User: What is the target?

Model: It is the peroxide stress protein YaaA from Clostridium saccharobutylicum, or possibly one domain of it. The binder is an antibody Fv.

User: These are the starting sequences.

Target: MYSKSLYISLSKFSSFISCTFAEYKEDKIITKGTFAKMARGEMIRYMTEETIENISAIKNFNRLGYKYSEEKSNDKNIVFIR

Antibody: VH: EVQLVQSGPELKKPGASVKVSCKASGYTFLYYIINWVRQAPGQGLEWMGWILPYDGELTYADDFKGRFVFSLDTSVSTAYLQISSLKAEDTAVYYCERGHFFDNWGQGTLVTVSS VL: DIQVTQSPSSLSASVGDRVTITCITSTDIYHNLNWYQQKPGKVPKLLISGASTLQPGVPSRFSGSGSGTDFTLTISSLQPEDVATYYCLQNFRTTATFGQGTKVEIK

Co-folded model of the target and the binder:
């Protein structure tokens, strides 16, 4: 039972936000692999380096080829795809 | 601060090749894609594709599949655009750019192709 | 590739006029559209990201709107320093496409 998501608590929210890092493979979305693990670490570093305190700024994450996917995201889970 | 410094202007004859360099500094080169963008004189911007330095994964825009090749030398944090079999219509300024938001541009490299 | 049609290709307006520029995409790109300003001899400058998010340091007379396939950049009161060419960019998924550009002049 292992999470493929990064859970984030922001000072301006009353609840956690989940971040998922995925890739297209043969027209399917996958959420595991070396890049996803690295992306979770890079998100934490990005938030620290830029003093990120809101969701709109989290959506600007674009390291390791990842980009926010409005198509696959919702209010509780922010998806980044590469 | 993020900087992308490109090689200087090139004057070439049709049929020759050119290699434009883009040296990055101020960030972790391996972790951000490098885009290439073309702008012919008096014309609009055209996205050519990107390359990710971490593993060399790349994408070319449909119109740039062929004579245009992206490459890297990660030991010097440098991306390259090579154009072979140059044609007059390849005359343009070529920009490198970092990331998906197109907000960190190199200064551009003018390539002029004339007989 | 996603096609982007930008209009008009050029316009001429007086200082203080309201200026609108439109981009239409061939498919639904949600809010994945940015607006750029390019002055002669300069690199493009990001004005608006995500269809409507004004970038730091950009004057509040600039605004963006729209979603899906129809997008608009508005300059509420044109200033002399706004003479430039404006581009939209779709950045949906793993590709990008610039609009053809709109050259804005003061008459």
């Amino acid at each position: 039972m292992y999470s493929k998501s990064l859970y984030i608590s922001l000072s301006k929210f009353s609840s956690f936000i989940s971040c998922t890092f995925a890739e297209y493979k043969e027209d399917k979305i996958i959420t595991k692999g070396t890049f996803a693990k690295m992306a979770r670490g890079e998100m934490i570093r990005y938030m620290t380096e830029e003093t990120i305190e809101n969701i709109s700024a989290i959506k600007n994450f674009n390291r390791l080829g990842y980009k926010y996917s409005e198509e696959k995201s919702n209010d509780k889970n922010i998806v980044f795809i590469r | 601060e993020v900087q992308l410094v490109q090689s200087g202007p090139e004057l070439k004859k049709p049929g020759a090749s050119v290699k434009v360099s883009c040296k990055a500094s101020g960030y972790t080169f391996l972790y951000y894609i490098i885009n290439w963008v073309r702008q012919a004189p008096g014309q609009g911007l055209e996205w050519m594709g990107w390359i990710l330095p971490y593993d060399g994964e790349l994408t070319y825009a449909d119109d740039f599949k062929g004579r245009f090749v992206f490459s890297l030398d990660t030991s010097v944090s440098t991306a390259y655009l090579q154009i072979s079999s140059l044609k007059a219509e390849d005359t343009a300024v070529y920009y490198c750019e970092r990331g998906h938001f197109f907000d960190n541009w190199g200064q551009g490299t003018l390539v002029t192709v004339s007989s | 590739d996603i096609q982007v049609t930008q209009s008009p290709s050029s316009l001429s307006a007086s200082v203080g006029d309201r200026v609108t520029i439109t981009c239409i995409t061939s498919t639904d790109i949600y809010h994945n559209l940015n607006w750029y300003q390019q002055k002669p001899g300069k690199v493009p400058k990001l004005l608006i990201s995500g269809a409507s998010t004004l970038q730091p340091g950009v004057p509040s007379r600039f605004s963006g709107s729209g979603s899906g396939t129809d997008f608009t950049l508005t300059i509420s009161s044109l200033q002399p320093e706004d003479v430039a060419t404006y581009y939209c960019l779709q950045n949906f998924r793993t590709t990008a496409t610039f609009g053809q550009g709109t050259k804005v002049e003061i008459k």

Where is the site?

Model: It centres on the target's Asn62 to Lys67 loop, flanked by helical Phe35, Met38 and Glu42 and by Tyr24, Glu70, Glu71 and Arg82. Antibody residues are marked HC (heavy chain) or LC (light chain) and numbered sequentially along each; unmarked residues are the target's. All structures and outcomes here are computed predictions, plausible but unverified by experiment.

User: The first step is HC Tyr32 to Trp with LC Arg93 to Asp. The tyrosine contacts Asn62 and hydrogen-bonds to Arg63; the arginine touches Tyr24 and forms a salt bridge with Glu71. What happens?

Model: The pair is predicted to diminish binding, and no reliable pose emerges. Aspartate may repel Glu71, though the bulkier tryptophan could also contribute.

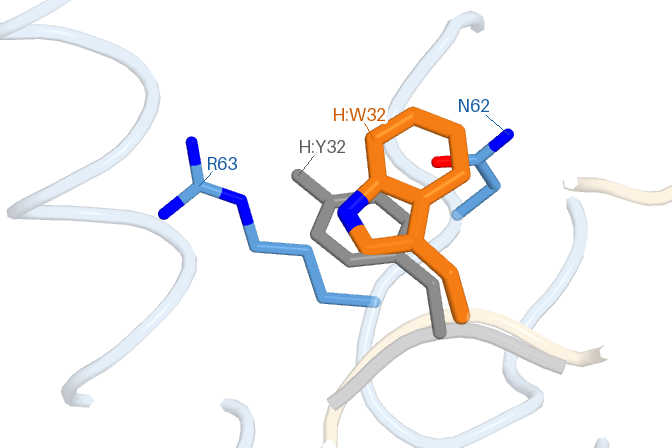
HC Tyr32 to Trp, overlaid on the earlier pose near Asn62 and Arg63, with the old side chain gray, the new orange and target residues blue. Only one of the repeated predictions is pictured each time, with dashes for its possible hydrogen bonds; the discussion ignores those that don't recur across predictions.

User: What about LC Tyr30 to His, LC Phe92 to Tyr and LC Arg93 to Lys? All three originals contact Glu71, and LC Tyr30 also meets Glu70.

Model: These are predicted to be severely damaging. Lysine keeps the positive charge, but without a dependable structure the cause stays open.

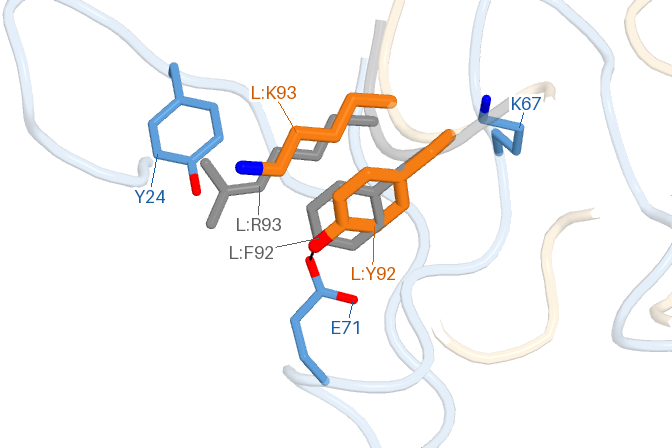
LC Arg93 to Lys and LC Phe92 to Tyr, with Tyr24, Lys67 and Glu71.

User: HC Phe101, in CDR-H3, rests against Asn60 and Asn62. How does HC Phe101 to Tyr fare?

Model: It is predicted to be tolerated, with essentially no change. Tyrosine keeps those contacts, reaches Lys67 and hydrogen-bonds to the backbone of Lys59, Phe61 and Tyr68. Those bonds may only repay the cost of taking the hydroxyl out of water. The starting design stays.

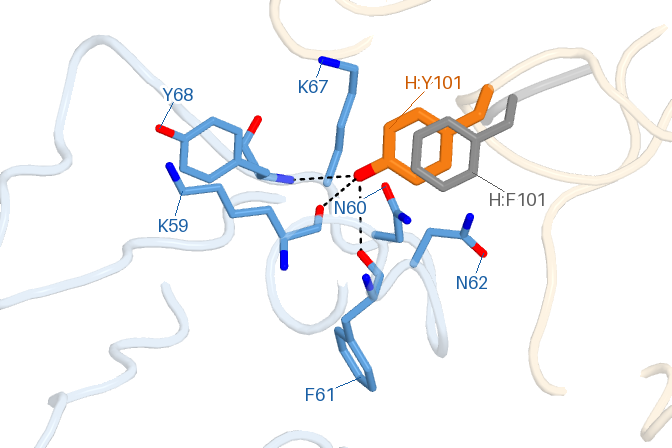
HC Phe101 to Tyr, with Lys59 through Asn62, Lys67 and Tyr68.

User: Take HC Tyr32 to Asp, HC His100 to Glu and LC Asn91 to Gln. The tyrosine meets Asn62 and Arg63, the histidine bonds to Gly65's backbone, and both histidine and asparagine contact Lys67.

Model: Predicted binding is sharply diminished, with no credible pose. Acids might seem suited to Arg63 and Lys67, but this loop may depend more on precise fit than on charge.

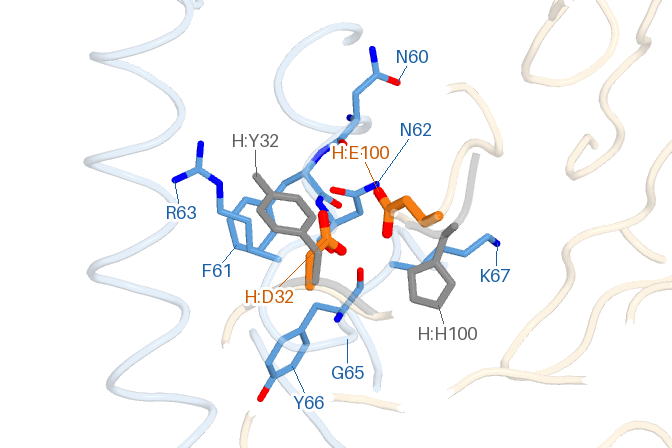
HC His100 to Glu and HC Tyr32 to Asp, overlaid on the earlier pose near Asn62, Arg63, Gly65 and Lys67.

User: And LC Tyr30 to Asn alone? That CDR-L1 ring lies against Glu70 and Glu71.

Model: This single substitution is predicted to be highly damaging, leaving the placement uncertain. The broad ring probably covers the two glutamates in a way a small amide cannot.

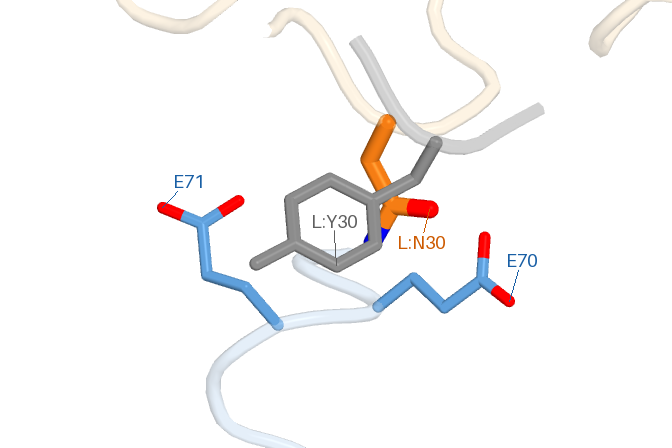
LC Tyr30 to Asn, beside Glu70 and Glu71.

User: How about HC Ile33 to Leu, LC Phe92 to Tyr and LC Arg93 to Phe? The isoleucine grazes Gly65, and the other two contact Glu71.

Model: Together they are predicted to diminish binding greatly. No trustworthy pose results. Phenylalanine cannot form the arginine's salt bridge, which is one possible cause among three substitutions.

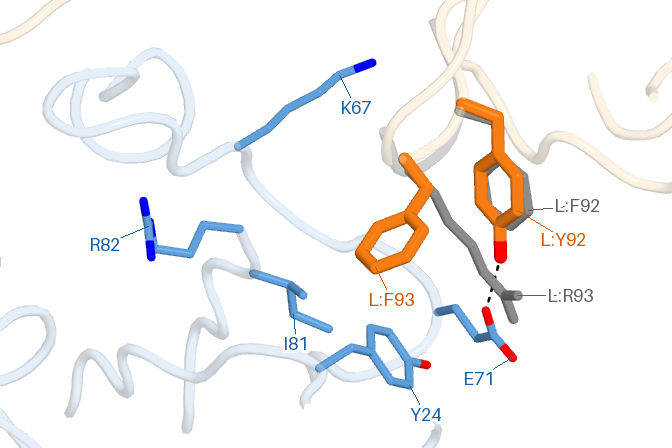
LC Arg93 to Phe and LC Phe92 to Tyr, with Tyr24, Glu71 and Arg82.

User: This step combines HC Tyr32 to Met with HC Phe101 to Tyr. Both originals touch Asn62, and HC Tyr32 hydrogen-bonds to Arg63.

Model: The combination is predicted to be advantageous and becomes the best design so far. Methionine lies against Asn62 and Arg63 without the hydrogen bond, while HC Tyr101 adds Lys67 and a bond to Lys59's backbone. Since that tyrosine is neutral alone, the gain probably involves the flexible methionine, by itself or through the pairing.

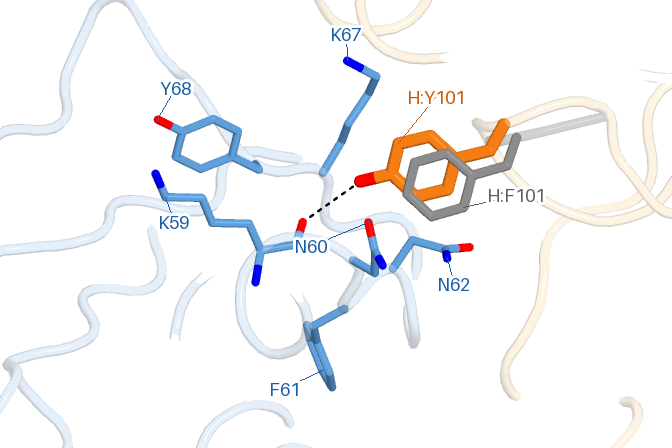
HC Phe101 to Tyr, with Lys59, Asn60, Asn62 and Lys67.

User: Building on that, what of HC Leu52 to Pro, HC Tyr54 to His and HC Gly99 to Val? The first two contact Phe35 and Leu64, the tyrosine also meets Met38, and the glycine skims Asn62.

Model: A large loss of binding is predicted, and the complex has no convincing arrangement. Proline could distort CDR-H2, or valine could crowd CDR-H3.

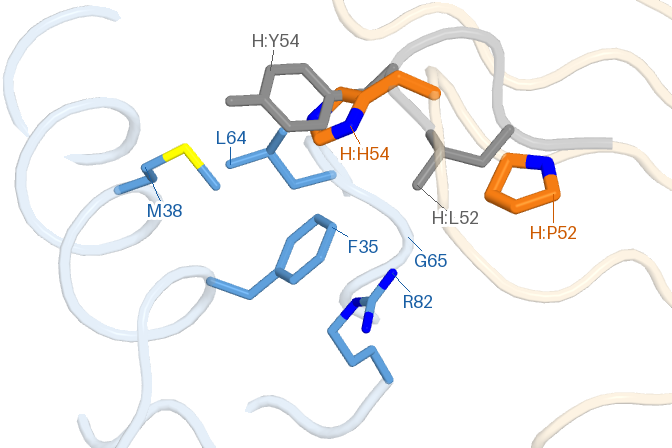
HC Tyr54 to His and HC Leu52 to Pro, overlaid on the earlier pose near Phe35, Met38 and Leu64.

User: What does LC Arg93 to Gln do to a position that pairs with Glu71?

Model: It is predicted to be damaging. Glutamine hydrogen-bonds to Tyr24 and Glu71, but neutral bonds apparently cannot replace the salt bridge.

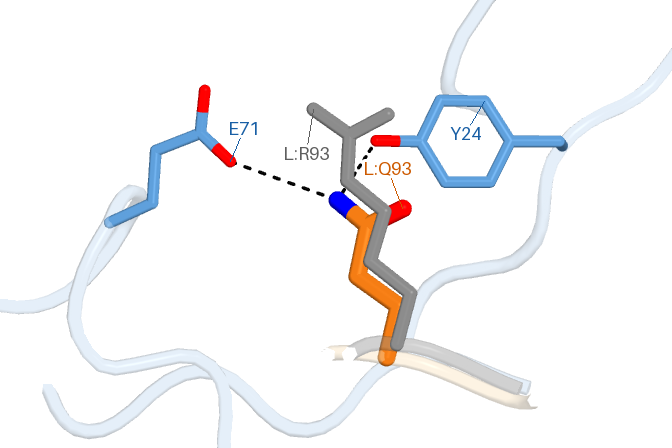
LC Arg93 to Gln, with Tyr24 and Glu71.

User: Consider HC Tyr31 to Gly, HC Gly99 to Trp and LC Tyr30 to His. HC Tyr31 touches Glu42 and Leu64, the glycine is near Asn62, and LC Tyr30 covers Glu70 and Glu71.

Model: The set is predicted to diminish binding drastically, with no reliable pose. It removes two contacting tyrosines and puts bulk where there was no side chain; any of these could be responsible.

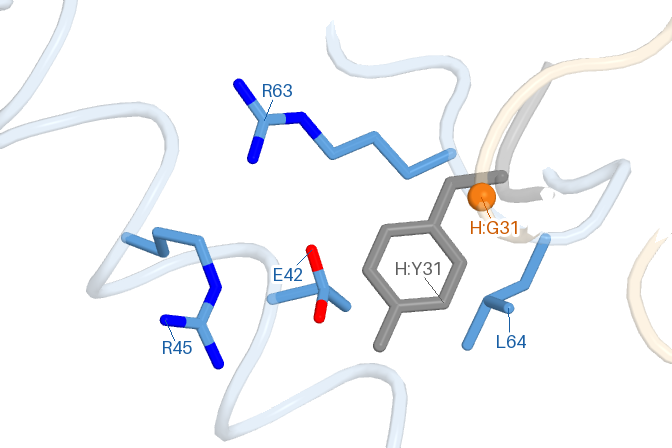
HC Tyr31 to Gly, with Glu42, Arg45, Arg63 and Leu64.

User: In CDR-H2, what about HC Leu52 to Met, HC Tyr54 to Trp and HC Glu57 to Asp? The first two sit on the patch of Phe35, Met38 and Leu64, and the glutamate pairs with Arg82.

Model: They are predicted to be damaging. Tryptophan keeps the tyrosine's partners, but methionine loses Phe35, and the aspartate only brushes Arg82, which pairs with HC Asp55 instead. HC Tyr31 gains a bond to Glu42. The larger side chains may fit the patch less well, though the contacts do not settle it.

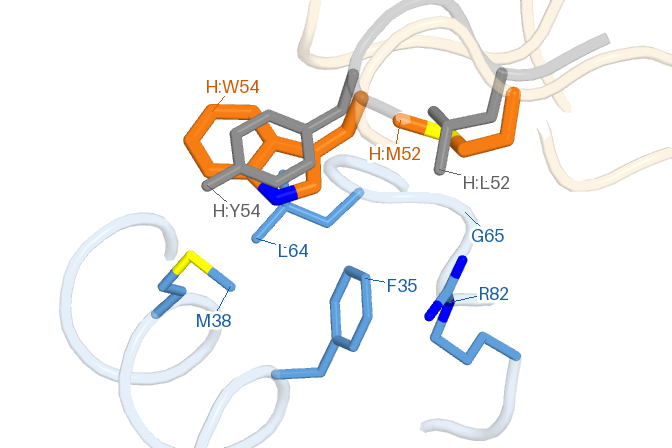
HC Tyr54 to Trp and HC Leu52 to Met, with Phe35, Met38 and Leu64.

User: What about HC Tyr31 to Arg? This CDR-H1 tyrosine leans on Glu42 and Leu64, and its backbone bonds to Leu64's.

Model: It is predicted to boost binding and is carried forward. Arginine preserves the backbone bond and forms a salt bridge with Glu42. That pairing seems to outweigh the nearby positive charge of Arg45 and HC Tyr101's lost contact with Lys67.

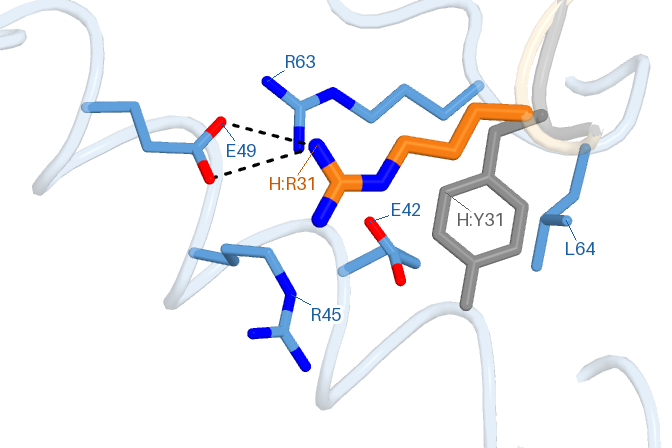
HC Tyr31 to Arg, with Glu42, Arg45, Glu49 and Leu64.

User: Now take HC Tyr54 to His, HC Glu57 to Asp and LC Phe92 to His. The tyrosine contacts Phe35, Met38 and Leu64, the glutamate pairs with Arg82, and the phenylalanine now just grazes Glu71.

Model: This trio is predicted to be advantageous, giving a new best design so far. HC His54 keeps Met38 and Leu64, HC Asp57 holds Arg82, and LC His92 hydrogen-bonds to Glu71. LC Arg93 also gains a salt bridge with Asp27, while CDR-H2 loses Phe35 and HC Tyr101 loses its Lys59 bond. Better pairing with the target's acids may explain the gain, but no substitution is isolated.

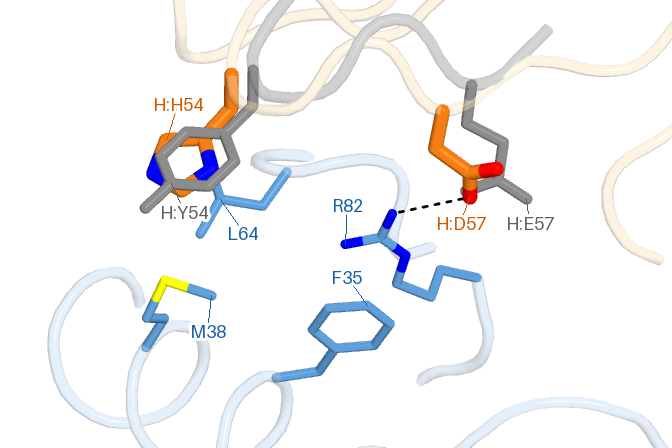
HC Tyr54 to His and HC Glu57 to Asp, with Phe35, Met38, Leu64 and Arg82.

User: In CDR-L3, how do LC Asn91 to Trp and LC His92 to Tyr fare? The asparagine touches Lys67 and bonds to it through its backbone; the histidine engages Glu71.

Model: The prediction is that they are very damaging. Both hydrogen bonds survive, but LC Arg93 loses its bonds to Tyr24 and Glu71, and HC Tyr101 leaves Asn62. The bigger rings probably disturb their neighbours.

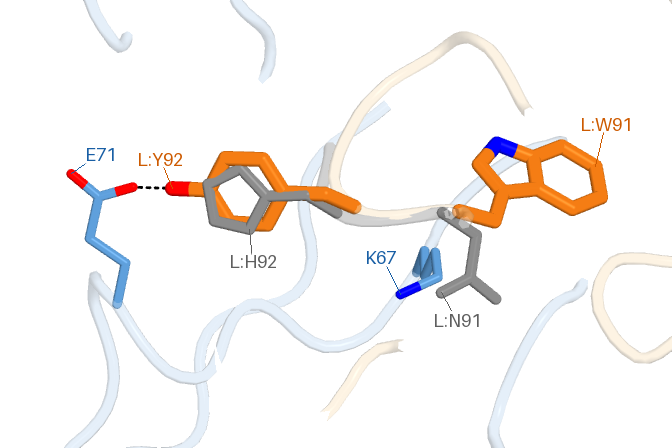
LC His92 to Tyr and LC Asn91 to Trp, with Lys67 and Glu71.

User: And LC Arg93 to Asp by itself? The arginine now bonds to Tyr24 and pairs with Asp27 and Glu71.

Model: It is predicted to diminish binding severely. Those interactions vanish, and aspartate puts a negative charge near Glu71. Repulsion plausibly explains why this costs more than glutamine does.

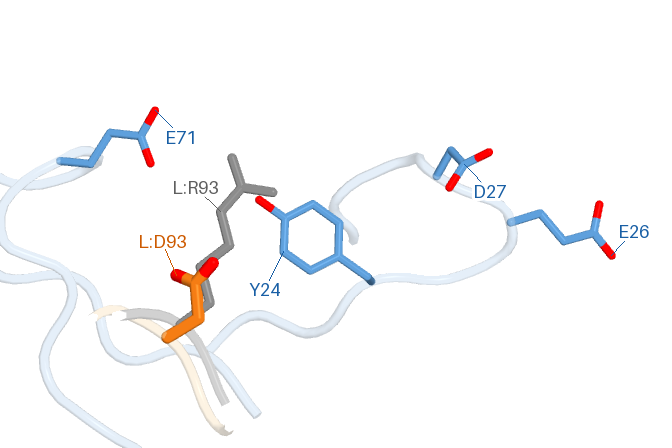
LC Arg93 to Asp, with Tyr24, Glu26, Asp27 and Glu71.

User: HC Asp57 forms a salt bridge with Arg82. What follows from HC Asp57 to Pro?

Model: That is predicted to be damaging. Proline hardly reaches Arg82, so the lost charge pair is the likely cause, perhaps along with a stiffer backbone.

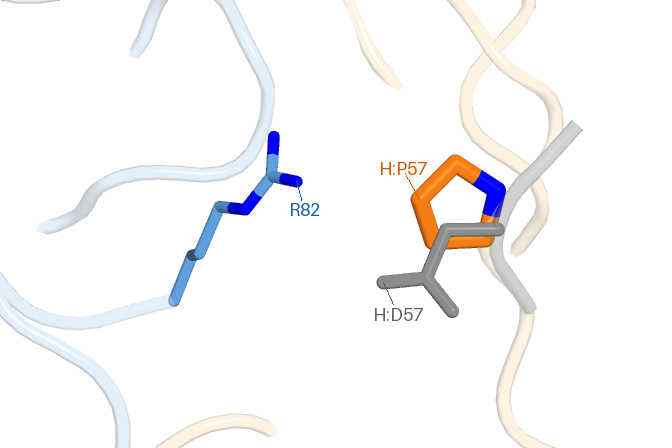
HC Asp57 to Pro, beside Arg82.

User: What about HC His100 to Asn with LC Tyr30 to His? The histidine contacts Gly65's backbone and Lys67, and the tyrosine lies on Glu70 and Glu71.

Model: The pair is predicted to be strongly damaging, with no dependable pose. Every replacement of LC Tyr30 fares badly, so it is a suspect, but HC His100 may matter too.

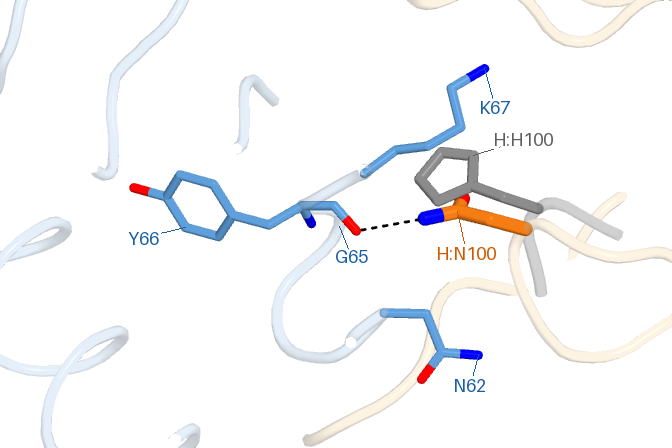
HC His100 to Asn, with Asn62, Gly65, Tyr66 and Lys67.

User: Which design is best overall?

Model: It carries HC Arg31, HC Met32, HC His54, HC Asp57, HC Tyr101 and LC His92. Its predicted binding is far better than the start's, with moderate confidence in the interface.

Its sequence is: VH: EVQLVQSGPELKKPGASVKVSCKASGYTFLRMIINWVRQAPGQGLEWMGWILPHDGDLTYADDFKGRFVFSLDTSVSTAYLQISSLKAEDTAVYYCERGHYFDNWGQGTLVTVSS VL: DIQVTQSPSSLSASVGDRVTITCITSTDIYHNLNWYQQKPGKVPKLLISGASTLQPGVPSRFSGSGSGTDFTLTISSLQPEDVATYYCLQNHRTTATFGQGTKVEIK

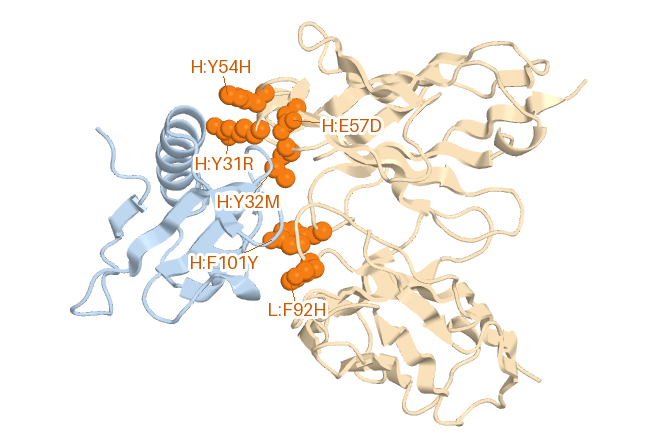
The whole final complex, with the target pale blue, the antibody pale orange and the substituted side chains as orange spheres.

User: What does this target want from a binder?

Model: The predictions favor matched charges around the central loop: HC Arg31 for Glu42 and Glu49, LC Arg93 for Asp27 and Glu71, and an acid at HC 57, alongside HC Asp55, for Arg82. They also favor keeping LC Tyr30 against Glu70 and Glu71.

The best design meets the loop with flexible HC Met32, the rings of HC His100 and HC Tyr101, and small, polar LC Asn91. HC Leu52 and HC His54 cover Leu64, and LC His92 hydrogen-bonds to Glu71, though these residues' individual worth is unresolved.

The clearest things to avoid are losing the positive charge at LC 93, especially to an acid, shrinking LC Tyr30, and placing proline at HC 57. Added bulk at HC 99 or at LC 91 and 92 also looks unfavorable, but that evidence comes only from combined substitutions.